Interviewer: An exposed phenylalanine sits beside a tryptophan on the strands of our target, a tail assembly chaperone.

The target sequence is: MSKLVTSATPLEKVEYFRRGDGLADIWLREDIKQVQHLGTDGTETTEYTAQETYLCRDLTEQEAVEQFDSLIQSAEIESMDDKERIAQLEQQAVDNATAIAALYEAQLTTASANDAGAKEQA

The starting minibinder, 67 residues long, is: GYIIIPVKYDGKDFELKLPDYPYEYKDYDEYVYVIEAESEDGIEYRLILGFEKDDEELYLKKFYKIN

Predicted complex (target, then binder):
């Protein structure tokens, strides 16, 4: 099921990142629109909106672009089992938060005079 | 462990927790991290962060609001 996404910067039709486990995270966007807002003080701001579908697949970026319409349809079928996927995603978010904090702390520890070599293996 | 990053978007302040390990999203000279977070008012957000390998610099690439 698609979700409305809003951004202050332009949205791409396909946003693609290849993961280390051999799968790719793929966001497919439809109905990309530029929206102008006029504030009460006359200030004009620009936002971009789209209907966004997320997939995790073993595909190249070119394949995702070429198969765009069929991938949208397959994602709609998969969304029918949302409760089980939500539980898995919540656990994944916790695991991911742990990894980047360790990398950032390792970067900070290396920059300080305190060389904590044992921590660099996190 | 995780990193808490204060972020301001559309006049709102909130805190994001970053994962402890990099997702190895492949880009030319950097790691890319994607994280979803929820503000105090219940609005979901997605951040895309870059970490420049050569400069070892973490920066915000994209900031989305999800409805």
């Amino acid at each position: 099921m698609s979700k409305l996404v809003t951004s202050a910067t332009p949205l791409e039709k396909v946003e693609y990142f290849r993961r280390g486990d051999g799968l790719a995270d793929i966001w497919l966007r439809e109905d990309i629109k530029q929206v102008q807002h006029l504030g009460t003080d006359g200030t004009e701001t620009t936002e971009y909106t789209a209907q966004e579908t997320y997939l995790c697949r073993d595909l190249t970026e070119q394949e995702a672009v070429e198969q765009f319409d069929s991938l949208i349809q397959s994602a709609e079928i998969e969304s029918m089992d949302d409760k089980e996927r939500i539980a898995q995603l919540e656990q994944q978010a916790v695991d991911n938060a742990t990894a980047i904090a360790a990398l950032y702390e390792a970067q900070l520890t290396t920059a300080s005079a305190n060389d904590a070599g044992a921590k660099e293996q996190a | 462990g995780y990193i808490i990053i204060p972020v301001k978007y559309d006049g709102k302040d909130f805190e994001l927790k970053l994962p402890d390990y990099p997702y190895e999203y492949k880009d030319y000279d950097e790691y890319v991290y994607v994280i979803e977070a929820e503000s105090e008012d219940g609005i979901e957000y997605r951040l895309i962060l870059g970490f420049e390998k050569d400069d070892e610099e973490l920066y915000l690439k994209k900031f989305y609001k999800i409805n």

How do they meet?

Designer: Every structure and outcome here is a computational estimate, and none has been measured. That phenylalanine, target Phe17, lies against binder Tyr25, Val32, Val34 and Ile48. Binder Val34 and Arg46 rest on target Trp27, while the binder's last strand pairs with the backbone of target Leu4 and Thr6.

Interviewer: Each step mutates the parent sequence, the best binder so far. What happens with Ile3Leu, Asp20Pro, Tyr23Lys and Ile66Lys?

Designer: The variant ranks far worse, with no reliable pose. Only binder Ile66 has steady contacts beforehand, against target Lys3 and Val5. Lysine there may bring like charges together, though the other mutations could contribute.

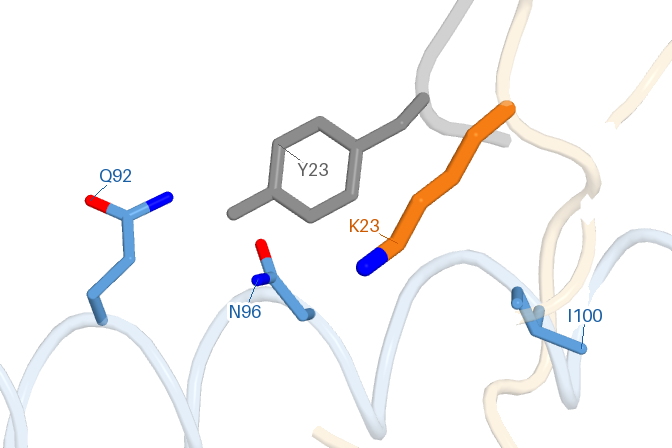
Tyr23Lys overlaid near target Gln92, Asn96 and Ile100, with the old side chain gray, the new one orange and target residues blue. Dashes in these pictures mark polar contacts in a single prediction; the text counts only contacts that most of the models share.

Interviewer: And Asp20Phe with Ile66Arg?

Designer: They are predicted to destabilize the complex greatly, leaving its arrangement uncertain. Binder Asp20 is a loop residue without a steady partner, so suspicion again falls on a positive charge replacing isoleucine beside target Lys3.

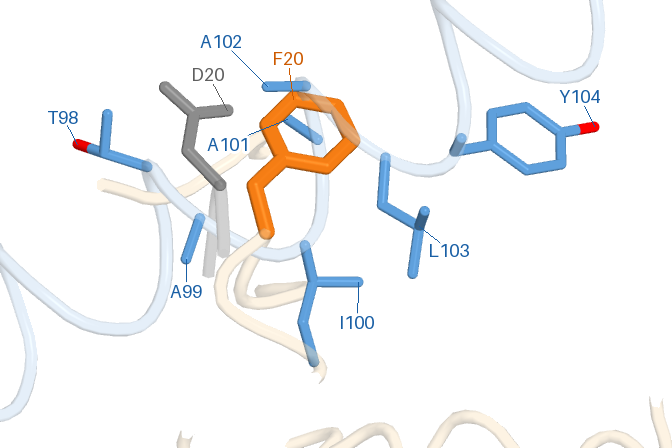
Asp20Phe overlaid near target residues Thr98 to Tyr104.

Interviewer: What about Tyr21Phe, Arg46Gln, Glu57Leu and Asn67Gln?

Designer: This set underperforms badly in silico and cannot be placed confidently. In the parent sequence, Arg46 lies on target Trp27 and forms a salt bridge with target Glu52. Shorter, neutral glutamine cannot supply that charge pairing, a plausible cause.

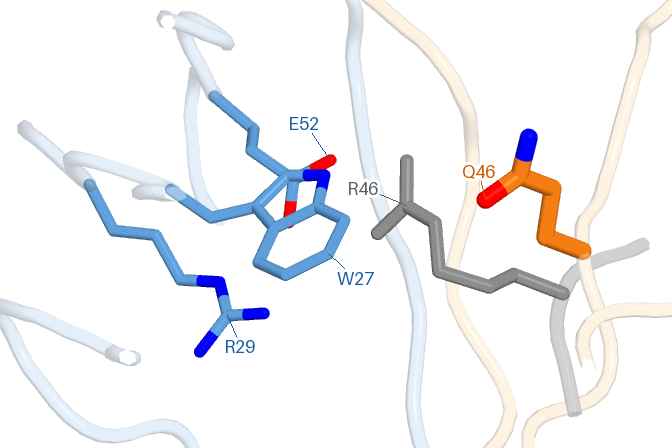
Arg46Gln overlaid near target Trp27, Arg29 and Glu52.

Interviewer: How do Tyr23Phe, Val34Ala, Glu57Ile and Leu58Phe fare?

Designer: They rank worse, without a dependable pose. Of these binder residues, only Val34 steadily touches the target, at Phe17 and Trp27. Alanine may be too small to cover those rings.

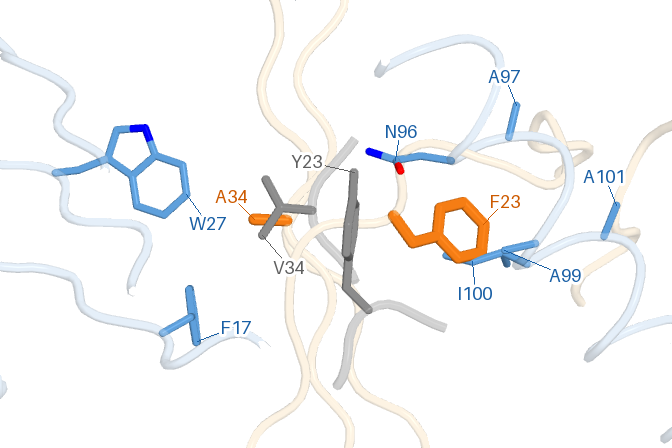
Tyr23Phe and Val34Ala overlaid with target Phe17, Trp27, Asn96 and Ile100.

Interviewer: Next come Lys65Arg and Asn67Gln.

Designer: The pair ranks better and enters the parent sequence. The pose shifts, but both backbone hydrogen bonds persist. Binder Arg65 adds a salt bridge to target Glu47, and the longer Gln67 side chain lies against target Leu4. Either could reinforce the strand pairing.

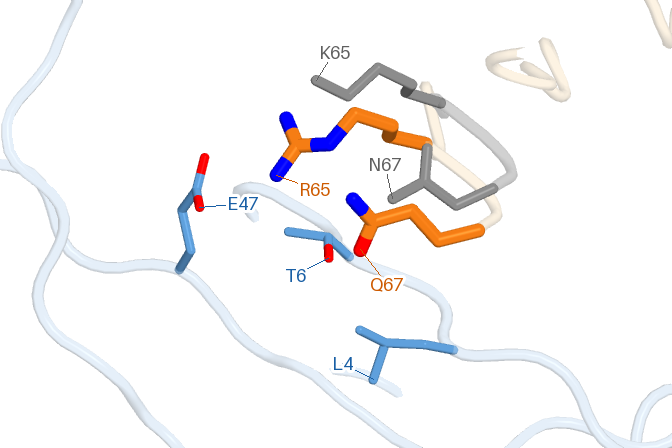
Lys65Arg and Asn67Gln with target Leu4, Thr6 and Glu47.

Interviewer: What do Tyr21Phe, Tyr28Gly and Ile48Asn do?

Designer: They are predicted to stabilize the complex and are kept. Binder position 48 trades contact with target Phe17 for a hydrogen bond to target Glu15, suggesting that an amide suits this border of the aromatic patch. The two loop mutations make no steady contact. As the pose moves, binder Asp10 gains hydrogen bonds to target His37 and Thr40, while binder Ile66 leaves target Val5.

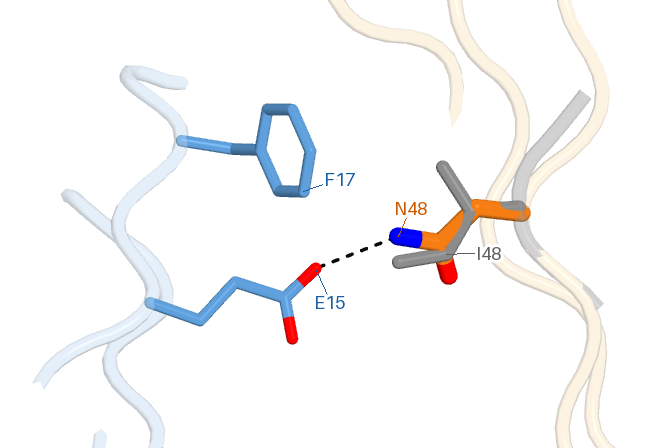
Ile48Asn with target Glu15 and Phe17.

Interviewer: And Arg46Ala together with Arg65Gln?

Designer: That ranks far worse, and no trustworthy pose emerges. The mutations remove the charges that pair with target Glu52 and Glu47, and alanine offers target Trp27 little surface. Their effects cannot be separated here.

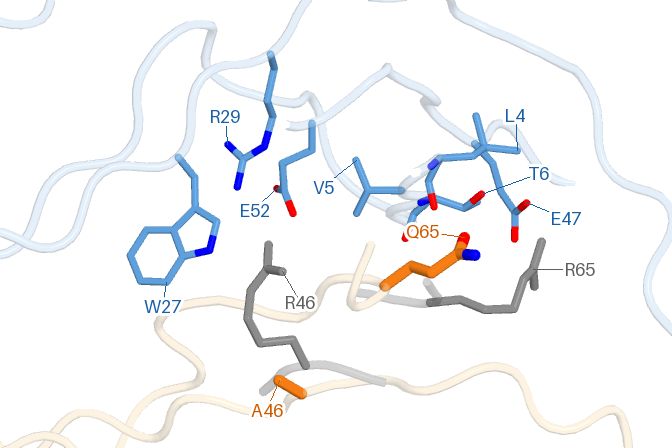
Arg46Ala and Arg65Gln overlaid near target Thr6, Trp27, Glu47 and Glu52.

Interviewer: What of Pro6Phe, Glu40Lys, Glu56Pro and Tyr59Arg?

Designer: They outperform the parent sequence in silico and carry forward. None steadily touches the target, so direct contacts do not explain it. In the shifted pose, binder Tyr9 meets target Ala8 and binder Ile66 regains target Val5, while binder Asp10 loses its hydrogen bonds and binder Val34 leaves target Trp27.

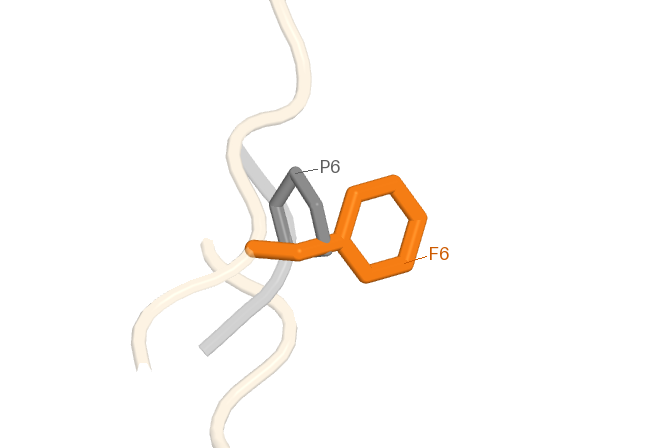
Pro6Phe, with no target residue close enough to draw.

Interviewer: How about Arg46Met and Tyr64Phe?

Designer: They are predicted to destabilize the complex severely, and the pose is unresolved. Methionine cannot form the salt bridge to target Glu52, and phenylalanine lacks the hydroxyl for hydrogen bonding to target Glu15. Similar bulk without those polar groups seems insufficient.

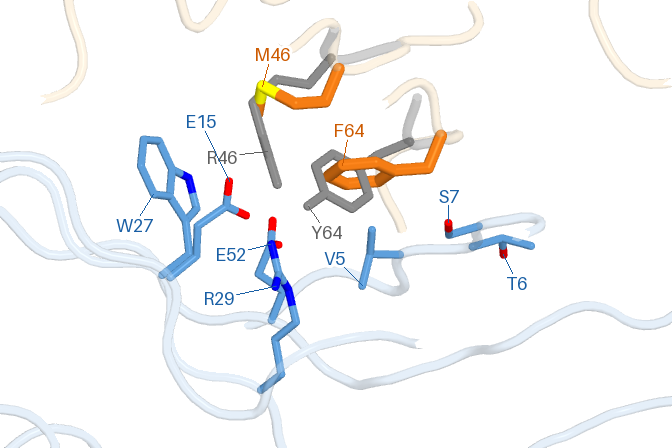
Arg46Met and Tyr64Phe overlaid near target Glu15, Trp27 and Glu52.

Interviewer: The next step has Lys61Ile, Ile66Lys and Gln67Asn.

Designer: It ranks far worse, with no convincing placement. Lysine again replaces the binder's hydrophobic contact with target Lys3 and Val5, and asparagine shortens the side chain that rests on target Leu4. Both may disturb the paired strands.

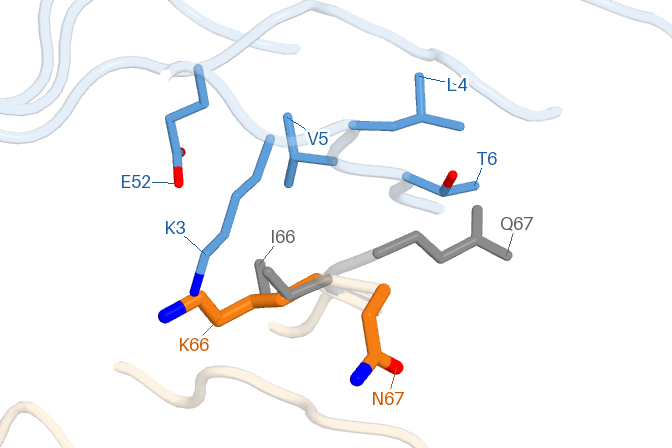
Ile66Lys and Gln67Asn overlaid near target Lys3, Leu4 and Val5.

Interviewer: What follows from Pro19Lys and Ile43Thr?

Designer: This variant ranks better and becomes the parent sequence. Neither position has a steady target partner, so the benefit looks indirect. The pose adjusts: binder Val34 returns to target Trp27, binder Tyr64 gains a hydrogen bond to target Arg29, and binder Glu44 loses a salt bridge to target Lys3.

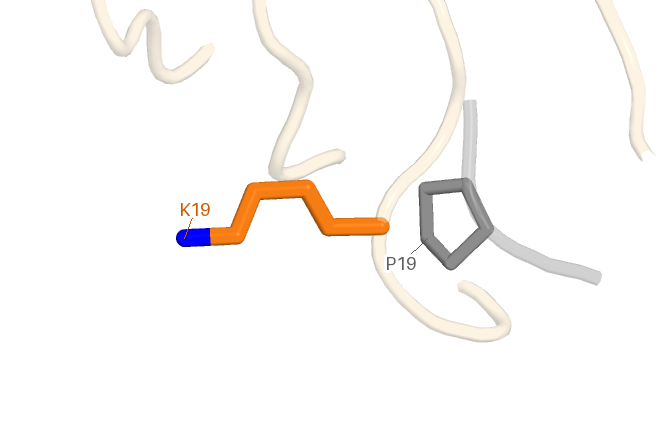
Pro19Lys, with no target residue within drawing distance.

Interviewer: And Asp27Gly, Val32Ile, Glu44Ile and Arg65Trp?

Designer: They underperform heavily in silico. Binder Ile32 still meets target Phe17, and binder Trp65 keeps the backbone bond while spreading over target Thr6, Ser7 and Glu47. However, binder positions 27 and 44 lose their faint contacts, and binder Val34 and Tyr64 part from target Trp27 and Arg29, respectively. New polar contacts elsewhere apparently do not compensate.

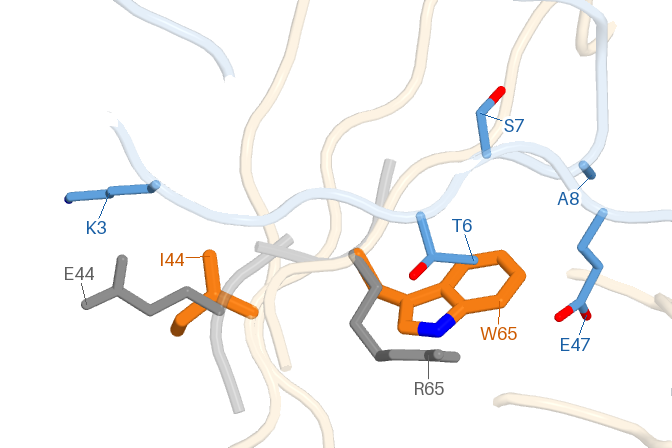
Arg65Trp and Glu44Ile with target Lys3, Thr6, Ser7 and Glu47.

Interviewer: Where do Lys62Arg and Tyr64Trp land?

Designer: They rank far worse, with no credible pose. Binder Lys62 only grazes target Pro10, whereas binder Tyr64 nestles among target Ser7, Leu11 and Arg29 and hydrogen bonds to target Glu15 and Arg29. Tryptophan, larger and lacking the hydroxyl, probably fits poorly.

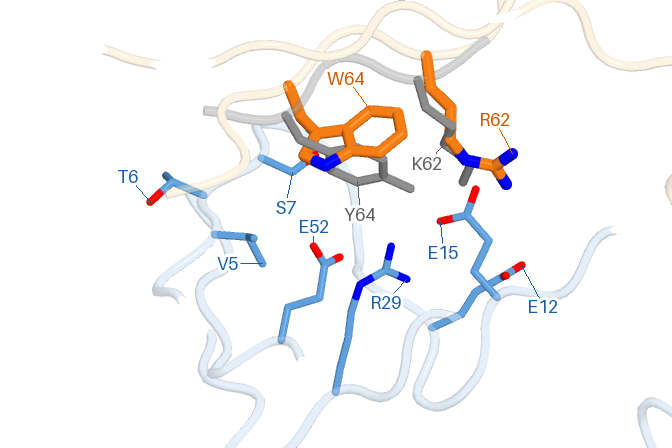
Tyr64Trp and Lys62Arg overlaid near target Ser7, Glu12, Glu15 and Arg29.

Interviewer: Consider Tyr25Glu, Val32Tyr, Val34Met and Phe63Tyr.

Designer: Together they are predicted to destabilize the complex greatly. Binder positions 32 and 34 both lose target Phe17, suggesting that larger side chains fit less well than the valines. Binder Glu25 puts a negative charge beside target Asp25, where tyrosine offers a hydrogen bond. The bond from binder Asn48 to target Glu15 also disappears.

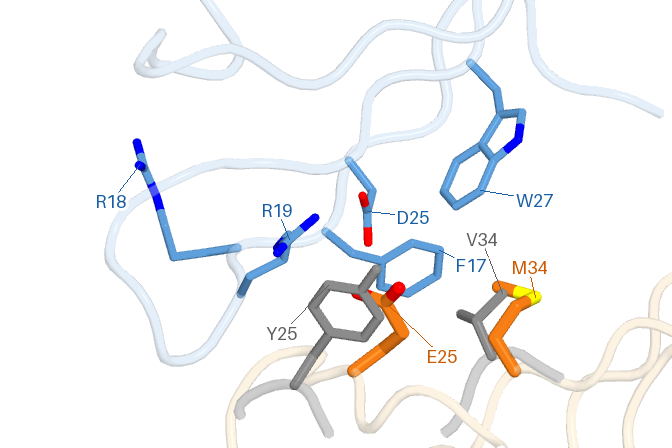
Tyr25Glu and Val34Met with target Phe17, Asp25 and Trp27.

Interviewer: What about Tyr9Val, Tyr23Lys, Tyr25Gln and Glu44Leu?

Designer: The combination ranks worse. Replacing the tyrosines costs the contacts with target Ala8 and Arg19, although binder Gln25 still touches target Phe17 and hydrogen bonds to target Asp25. The lost packing may outweigh gains elsewhere, including a backbone bond from binder Lys26 to target Arg18.

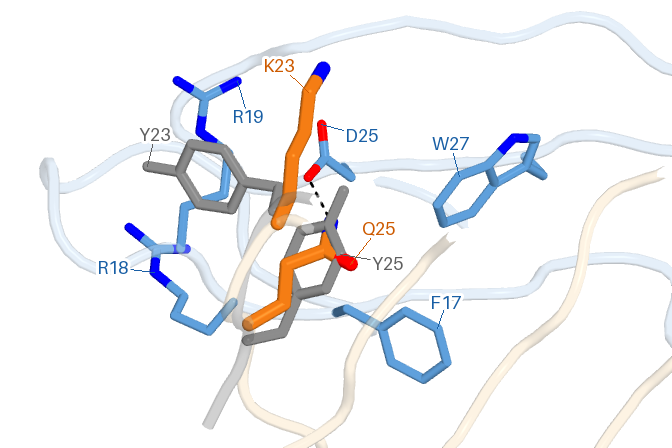
Tyr25Gln and Tyr23Lys with target Phe17, Arg19 and Asp25.

Interviewer: And Val34Thr with Arg46Tyr?

Designer: They underperform by a wide margin in silico, leaving the pose in doubt. Threonine brings a hydroxyl to a position facing target Phe17 and Trp27, and tyrosine cannot replace the charge opposite target Glu52. Either could be responsible.

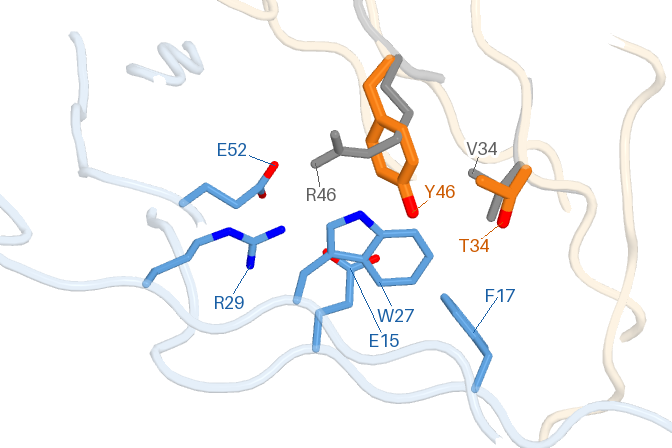
Arg46Tyr and Val34Thr overlaid near target Phe17, Trp27 and Glu52.

Interviewer: How do Tyr9Trp, Tyr64Phe, Ile66Met and Gln67Arg compare?

Designer: They rank far worse and yield no reliable arrangement. All four alter contacts along the target's Lys3 to Ala8 stretch. Losing the binder Tyr64 hydroxyl is again a suspect, but this step does not isolate it.

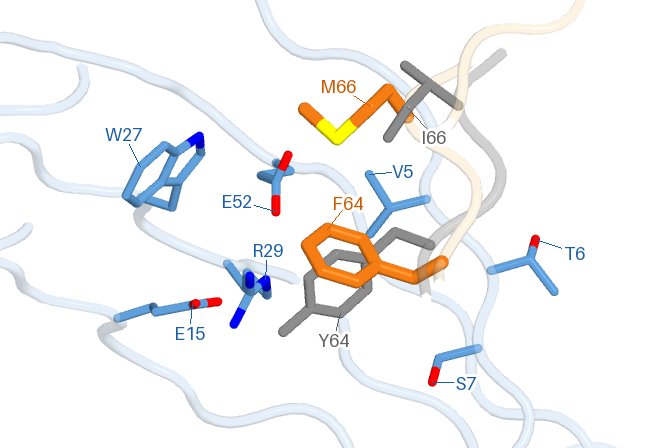
Tyr64Phe and Ile66Met overlaid near target Val5, Ser7, Glu15 and Arg29.

Interviewer: What happens with Tyr25Asp and Phe63Tyr?

Designer: They rank about the same, so the parent sequence stays. The new aspartate touches target Phe17 and Arg18 but sits near the like charge of target Asp25. Binder Tyr63 gains a backbone hydrogen bond to target Ser7 and contact with target Ala8, while binder Tyr9 and Ile66 lose packing. Gains and losses may cancel.

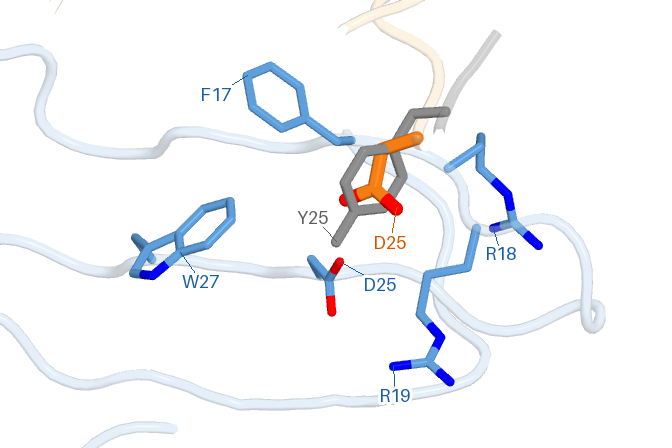
Binder Tyr25Asp with target Phe17, Arg18 and Asp25.

Interviewer: And Ile5Leu, Asp10Gln, Tyr25Leu and Lys53Asp?

Designer: These are predicted to stabilize the complex and are kept. Binder Leu25 gives up a hydrogen bond but lies across target Phe17, Arg18, Arg19 and Asp25. Binder Lys26 pairs with the backbone of target Arg18, and binder Asp27 settles against target Phe17, though binder Tyr64 loses target Arg29. Leucine's fit is a plausible explanation, but the other mutations, with little or no target contact, may contribute.

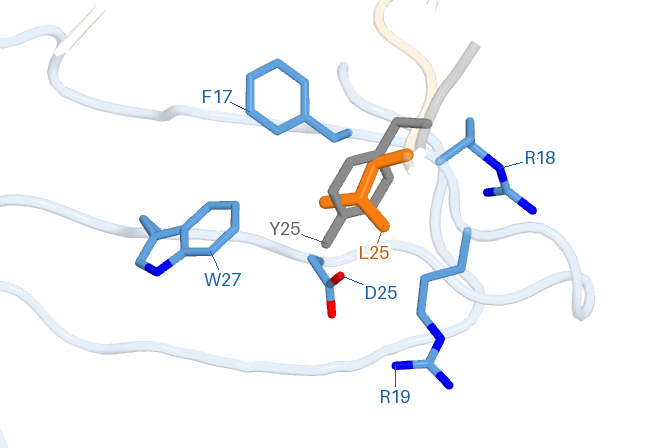
Tyr25Leu with target Phe17, Arg18, Arg19 and Asp25.

Interviewer: Which design is best overall?

Designer: That one, which ranks far better than the start and has a confidently predicted interface.

Its sequence is: GYIILFVKYQGKDFELKLKDFPYELKDGDEYVYVIEAESKDGTEYRLNLGFEDDDPELRLKKFYRIQ

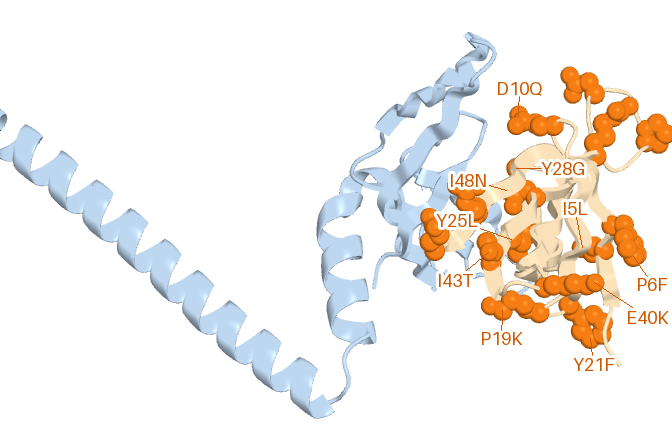
The final complex, with the target pale blue, the binder pale orange and side chains that differ from the start as orange spheres.

Interviewer: So what does this target want from a binder?

Designer: The predictions favor compact hydrophobic side chains around target Phe17 and Trp27, supplied by binder Leu25, Val32 and Val34. They also favor a strand paired with target Leu4 and Thr6, carrying binder Arg65 toward target Glu47, Ile66 against target Lys3 and Val5, and Gln67 against target Leu4. Between these patches, binder Arg46 covers target Trp27 and pairs with target Glu52, while binder Asn48 and Tyr64 hydrogen bond to target Glu15.

Because the mutations come in groups, individual preferences remain inferences. With that caution, the predictions favor avoiding a positive charge at binder position 66, replacements for Arg46 or Tyr64, and changes in the size or polarity of the two valines facing the aromatic patch.